Scientist: The target is a bacterial phage-related protein with this sequence: MIIKFYQKQSGKNPVAEFINDLPSDEIARLAGCLKSVEELGFDSPRVQFRQIKGSLWEIKIKTSRSGYRFFYVCIQKEIIVLLHAYKKQSQKAPKQDIELAEKRMMEVYDNESTYLK

The starting binder is a nanobody: QVQLQESGGGLVQAGGSLRLSCAVSGIDNGLFLTYWYRQAPGKQRELVAIITFSGRATYADSAKGRFTISRDNTKNTVYLQMDNLKPEDTAVYYCNALVLLDEYWGQGTQVTVSS

The two are predicted to dock like this:
Amino acid sequence: MIIKFYQKQSGKNPVAEFINDLPSDEIARLAGCLKSVEELGFDSPRVQFRQIKGSLWEIKIKTSRSGYRFFYVCIQKEIIVLLHAYKKQSQKAPKQDIELAEKRMMEVYDNESTYLK
Amino acid sequence: QVQLQESGGGLVQAGGSLRLSCAVSGIDNGLFLTYWYRQAPGKQRELVAIITFSGRATYADSAKGRFTISRDNTKNTVYLQMDNLKPEDTAVYYCNALVLLDEYWGQGTQVTVSS
Repeated sequence: MIIKFYQKQSGKNPVAEFINDLPSDEIARLAGCLKSVEELGFDSPRVQFRQIKGSLWEIKIKTSRSGYRFFYVCIQKEIIVLLHAYKKQSQKAPKQDIELAEKRMMEVYDNESTYLK
Repeated sequence: QVQLQESGGGLVQAGGSLRLSCAVSGIDNGLFLTYWYRQAPGKQRELVAIITFSGRATYADSAKGRFTISRDNTKNTVYLQMDNLKPEDTAVYYCNALVLLDEYWGQGTQVTVSS
């Protein structure tokens, strides 16, 4: 599997910015968990996968400090595009986070070549 | 392609100062962590300092109070300011970076502290 980060028109990656706001040990932990998805695909034991709706899925990662959620869409079977990340506040994904992730998923479909490098 | 280039090493007398630089090239964004490590002859490589992209620093005990890690966002460059240097600080200093999910190393720069 290949993990790509959703990219705004400006070139910025909001999921990367989310990770960058965390303490260094959390950054290293999350990067390691996501790397295990690249290496092991959907069999990675370090994360959980959940379908949210249609092609929209999430990666769930728990650390000793927090639970994290990464919304994603898979394109071309082998590319996971991370759309939006948030810290878990409840068992349900907030509506606003789902709507943002859906908007970004549509942008990914409209600009797939950005992610096929 | 991502590349890390260290500079600023050299020979300095005990009590002196050096500033090491690590220039990161070949990235658009996603520089998550940058580390300074050092390795003295006959010793294991050891962590010196960590900085996040947002500027949060963490130090090994051997570096606290004498070394300062910092970054310049406009140059994609991370610095290690080393003050009150001691002969036991003599080592090759390595820059290491986590860019998104991938780890990269520089070639190292020699620091030699004479008594």

Where do they meet?

Colleague: Mainly on the target's helical surface from Ala16 to Glu38, along with its strand residues Ile3 and Phe5 and a loop around Gly11. Numbering is sequential along each chain, not by an antibody scheme. All structures and effects on binding here are a prediction model's presumably sensible guesses, not measurements.

Scientist: What does the first step, Phe32Asn + Ile50Leu + Arg56Ala, do to the binder?

Colleague: Phe32 in CDR1 lies against the target's Ala16, Ile19, Asn20 and Ile27. In CDR2, Ile50 grazes target Ser24 and Arg56 hydrogen-bonds to the backbone of target Asp21. Computed binding goes down sharply, so the start remains the parent sequence, the best design so far. Leu50 rests on target Ser24, but Asn32 hardly reaches target Asn20, Ala56 has no lasting contact, and binder Leu33 loses target Ala28. Uncovering a hydrophobic patch is a likely cost, though the edits aren't separated.

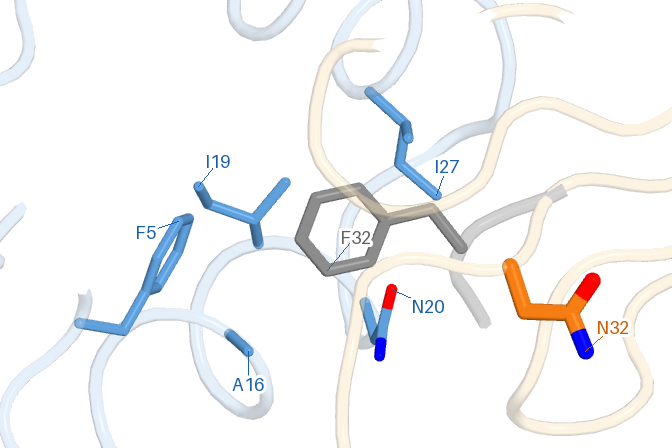
Phe32Asn, with the old side chain gray, the new one orange, and target Phe5, Ala16, Ile19, Asn20 and Ile27 blue. Only one of the repeated predictions is pictured each time, with dashes for its possible hydrogen bonds; the description keeps to bonds found in a majority of the models.

Scientist: What about Ser54Arg alone?

Colleague: Ser54 in CDR2 only brushes target Asn20. With arginine, computed binding goes up, and this becomes the parent sequence. Arg54 lies along target Asn20 and forms salt bridges with Glu17 and Asp21. Bringing a long, positive side chain to those acids probably outweighs the loss of binder Arg56's hydrogen bond.

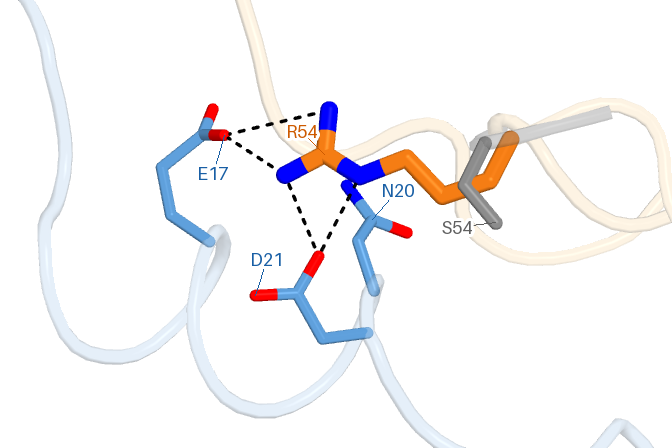
Ser54Arg beside target Glu17, Asn20 and Asp21.

Scientist: And Leu31Asn + Leu33Ile + Leu101Val?

Colleague: In CDR1, Leu31 skims target Asn20, while Leu33 covers target Ser24, Ile27 and Ala28. Leu101 in CDR3 sits among the target's Ile3, Ala31, Leu34, Lys35 and Glu38. Computed binding goes far down, and no reliable complex is predicted. Side chains that branch nearer the backbone may fit these patches poorly, or valine may be too short.

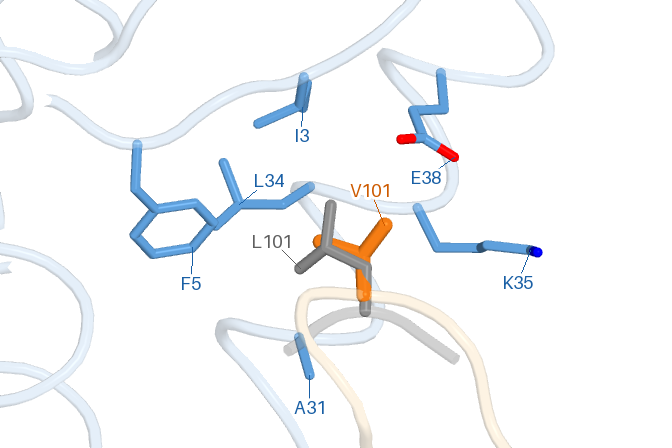
Leu101Val among target Ile3, Phe5, Ala31, Leu34, Lys35 and Glu38.

Scientist: How does Tyr35Thr + Leu101Tyr + Asp102Glu fare?

Colleague: Binder Tyr35 just reaches target Ala28, Leu101 occupies that same pocket, and Asp102 forms a salt bridge with target Lys35 near the like-charged Glu38. Here computed binding goes down. Thr35 makes no stable contact, Tyr101 keeps leucine's partners, and Glu102 leans on target Lys35 with the same attraction and repulsion as before. Binder Asn29 also settles against target Asn13. These contacts don't explain the drop well, although tyrosine may be bulky for the pocket.

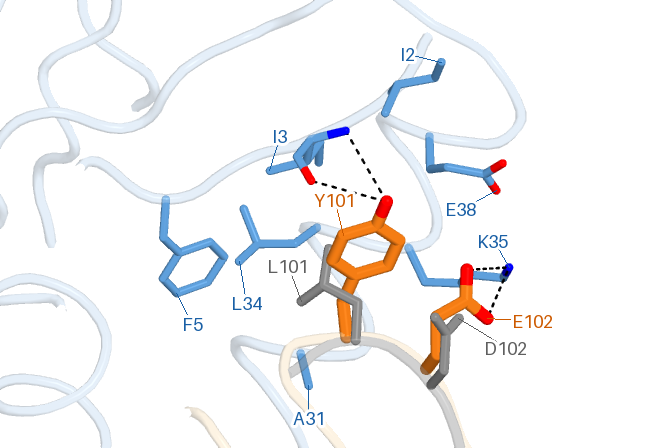
Leu101Tyr + Asp102Glu near target Ile3, Ala31, Leu34, Lys35 and Glu38.

Scientist: What happens with Phe32Leu + Leu101Ile + Glu103Gln?

Colleague: Phe32 covers the patch around target Ile19 and Ile27, Leu101 fills the pocket by target Leu34, and Glu103 in CDR3 has no consistent partner. Computed binding goes up, and all three edits join Arg54 in the parent sequence. Leu32 keeps target Ile19 and Ile27 while giving up Ala16 and Asn20. Ile101 retains the pocket contacts and adds target Phe5. A better hydrophobic fit is plausible, but no single edit can take the credit.

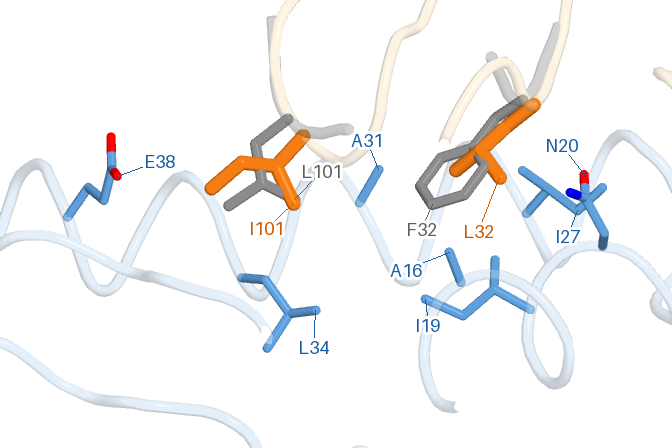
Leu101Ile + Phe32Leu with target Ala16, Ile19, Asn20, Ile27, Ala31, Leu34 and Glu38.

Scientist: Next is Asn29Leu + Arg54Phe + Leu98Phe. What changes?

Colleague: Asn29 in CDR1 hydrogen-bonds to the backbone of target Gly11, Arg54 engages target Asn20 and Asp21, and Leu98 in CDR3 rests on target Ala31. Computed binding goes down steeply, leaving the binder's placement uncertain. Leucine and phenylalanine cannot supply that hydrogen bond or salt bridge, which may be part of the reason.

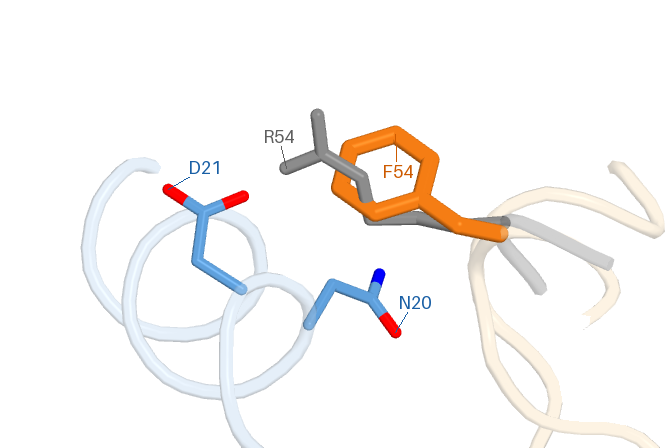
Arg54Phe, laid onto the earlier design's pose, beside target Asn20 and Asp21.

Scientist: And Thr52Ile + Leu98Val + Leu100Arg?

Colleague: Thr52 in CDR2 meets target Ser24, Leu98 meets target Ala31, and Leu100 in CDR3 lies against target Phe5. This step sends computed binding far down, with no trustworthy arrangement to inspect. It removes a hydroxyl, shortens a hydrophobic side chain and puts charge at a nonpolar contact, and any of these could contribute.

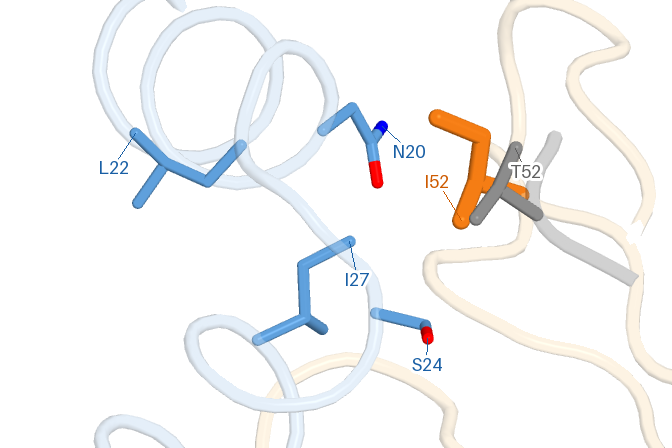
Thr52Ile near target Asn20, Leu22, Ser24 and Ile27.

Scientist: What of Tyr35Leu + Leu98Phe + Leu100Asp?

Colleague: Tyr35 is at the fringe of target Ala28, and the two leucines cover target Ala31 and Phe5. Computed binding goes down heavily, and the docking is unresolved. Aspartate is probably costly to strip of water beside an aromatic ring, and Phe98 might crowd the target helix.

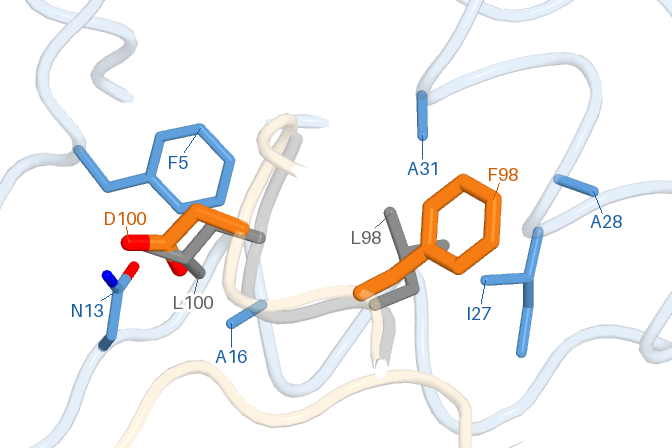
Leu100Asp + Leu98Phe with target Phe5, Asn13, Ala16, Ile27, Ala28 and Ala31.

Scientist: How about Leu32Met + Leu33Arg + Ile101Asn?

Colleague: Leu32 and Leu33 both touch target Ile27, while Ile101 sits in the pocket lined by target Ile3, Phe5 and Leu34. Computed binding goes down by a wide margin. The new contacts can't be placed with confidence, but charged Arg33 and polar Asn101 seem poor matches for largely hydrophobic surfaces.

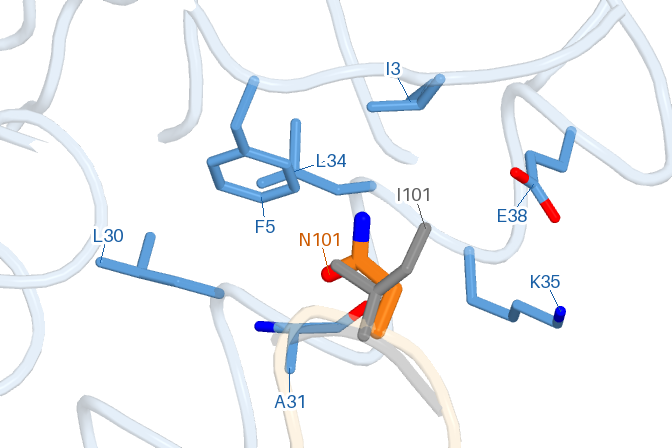
Ile101Asn, laid onto the earlier design's pose, among target Ile3, Phe5, Ala31, Leu34, Lys35 and Glu38.

Scientist: What does Phe53Leu do?

Colleague: Phe53 in CDR2 rests against target Asn20. Computed binding stays about level, so the parent sequence keeps phenylalanine. Leu53 makes the same contact, and binder Thr58 gains a hydrogen bond to target Ser24. The aromatic ring appears dispensable here.

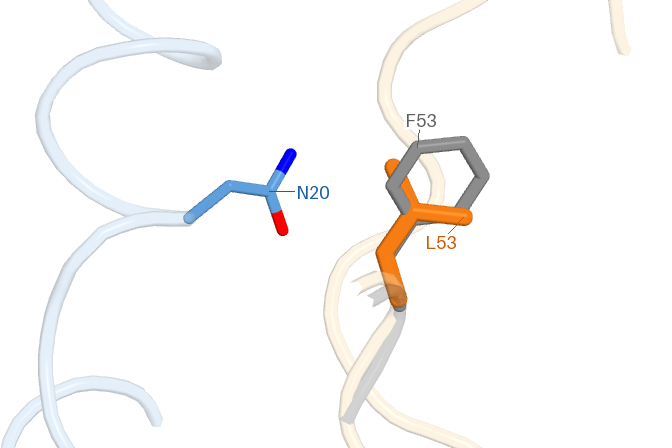
Phe53Leu beside target Asn20.

Scientist: And its neighbor, with Thr52Val?

Colleague: Thr52 sits against target Ser24. With valine, computed binding goes down sharply. Val52 touches target Ser24 and Ile27, while binder Leu32 loses target Ile19. Valine has nearly threonine's shape, with a methyl replacing the hydroxyl, so that polar group may matter. This would also fit the step containing Thr52Ile, but no hydrogen bond from Thr52 to the target appears to support it.

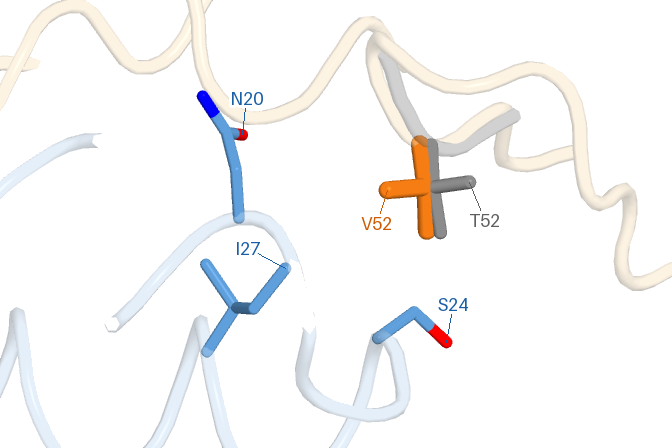
Thr52Val with target Asn20, Ser24 and Ile27.

Scientist: What comes of Leu31Ile + Arg54Asn + Ile101Thr?

Colleague: Leu31 grazes target Asn20, Arg54 pairs with target Asp21, and Ile101 fills its pocket. Computed binding goes down. Ile31 remains peripheral, and Asn54 trades the salt bridge for hydrogen bonds to target Asp21 and the Asn20 backbone. Thr101 keeps target Leu34 and Lys35 and hydrogen-bonds to Glu38, but loses Ile3, Phe5 and Ala31. Elsewhere, binder Leu32 reaches target Ala16, and binder Arg56 bonds to the target's Asn20 backbone. The added hydrogen bonds apparently don't repay the lost charge pairing and hydrophobic burial.

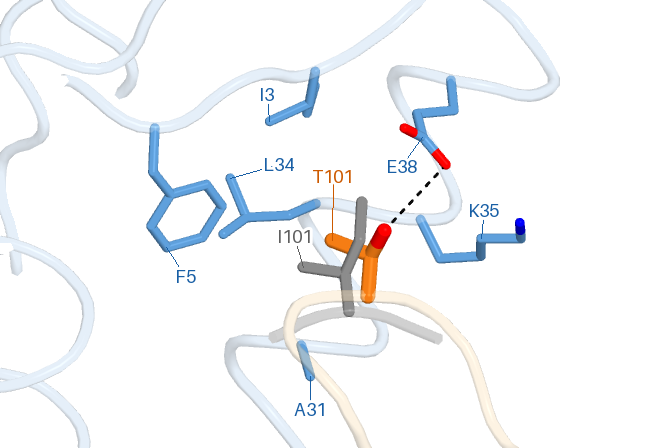
Ile101Thr among target Ile3, Phe5, Ala31, Leu34, Lys35 and Glu38.

Scientist: How does Leu100Pro compare?

Colleague: Leu100 lies on target Phe5, and with proline, computed binding goes down. Pro100 still touches that ring, binder Leu32 gains target Ala16, and binder Arg54 hydrogen-bonds to the backbone of target Glu17. The contacts don't account for the decline; proline may constrain CDR3 or cover the ring less fully.

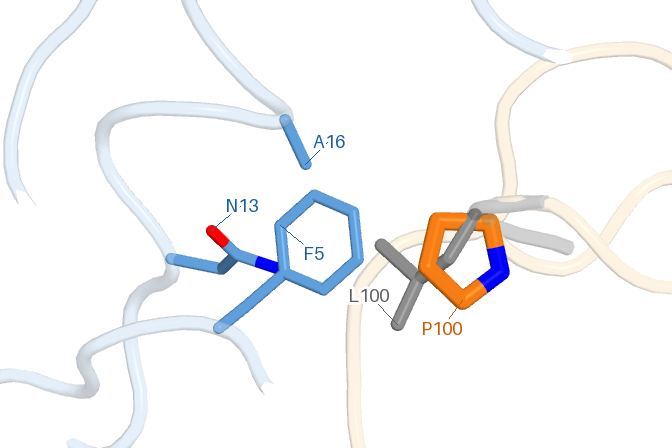
Leu100Pro near target Phe5, Asn13 and Ala16.

Scientist: What about Leu31Ile by itself?

Colleague: Leu31 has only glancing contact with target Asn20. Computed binding is essentially unchanged, and the edit isn't kept. Ile31 is just as marginal, which suggests that the earlier drop with this edit came from Arg54Asn, Ile101Thr or both. Binder Leu32 also loses target Ile19 here, so that loss alone is unlikely to explain Thr52Val.

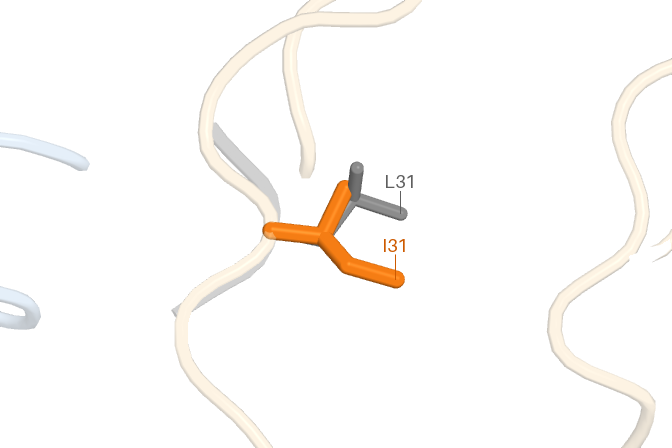
Leu31Ile, with no target residue close enough to be drawn.

Scientist: And Leu31Gln?

Colleague: Again the leucine only skims target Asn20. Computed binding holds roughly steady, and the parent sequence stays. Gln31 makes a backbone hydrogen bond with that asparagine, perhaps gaining little because an exposed bond merely replaces one to water.

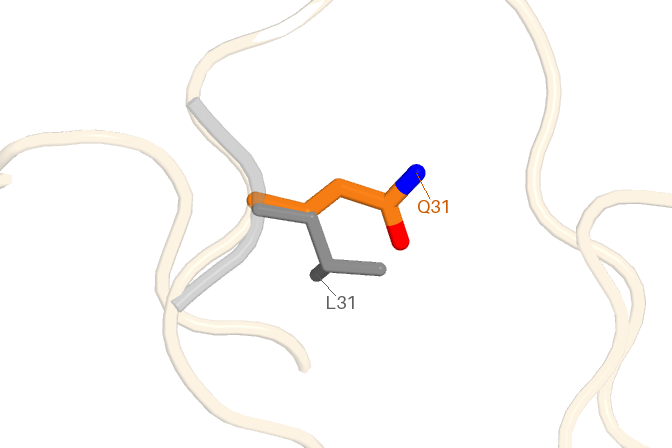
Leu31Gln, with no target residue near enough to show.

Scientist: What happens with Gly30Ala + Leu32Gly + Leu100Arg?

Colleague: Gly30 in CDR1 has no regular partner, Leu32 covers target Ile19 and Ile27, and Leu100 covers target Phe5. Computed binding goes far down, and no dependable binding geometry emerges. Removing one hydrophobic side chain and replacing another with a charge probably undermines both patches, though Ala30 could also alter the loop.

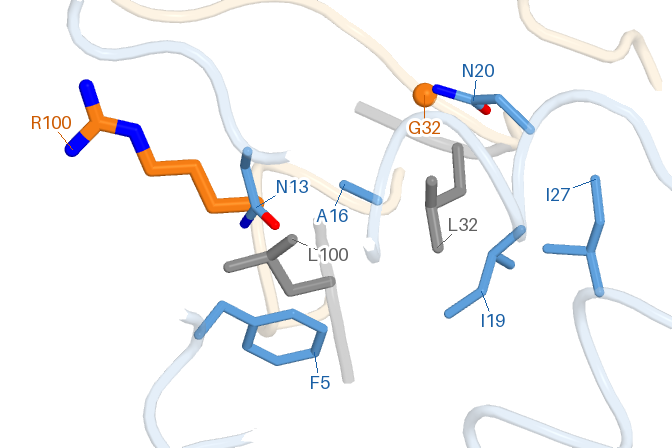
Leu100Arg + Leu32Gly, laid onto the earlier design's pose, with target Phe5, Asn13, Ala16, Ile19, Asn20 and Ile27.

Scientist: Which design is best overall?

Colleague: The one carrying Phe32Leu + Ser54Arg + Leu101Ile + Glu103Gln. Its computed binding is far above the start's, and its interface is confidently predicted. The sequence is: QVQLQESGGGLVQAGGSLRLSCAVSGIDNGLLLTYWYRQAPGKQRELVAIITFRGRATYADSAKGRFTISRDNTKNTVYLQMDNLKPEDTAVYYCNALVLIDQYWGQGTQVTVSS

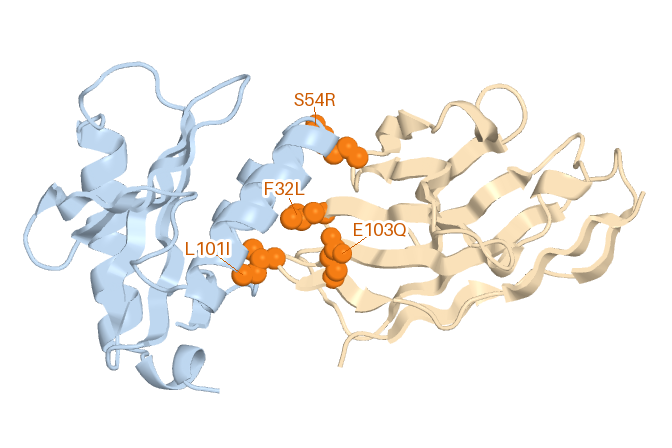
The whole final complex, with the target pale blue, the binder pale orange, and side chains that differ from the start as orange spheres.

Scientist: So what does this target want from a binder?

Colleague: The predictions favor medium-sized aliphatic side chains across its hydrophobic face. Binder Leu32 and Leu33 cover the area around target Ile27, Leu98 meets target Ala31, Leu100 meets target Phe5, and Ile101 fills the pocket by target Ile3 and Leu34.

Around that core, they favor binder Arg54 by the acidic target Asp21, and Thr52 against target Ser24. Binder Asn29 bonds to target Gly11 and Asp102 pairs with target Lys35, though neither is tested alone. Binder position 31 tolerates isoleucine or glutamine, and 53 tolerates leucine.

The predictions disfavor valine at binder position 52 and proline at 100. They also argue against shrinking the core side chains much or making them polar or charged, although that evidence comes from combined edits. An extra hydrogen bond is not by itself a sign of better predicted binding.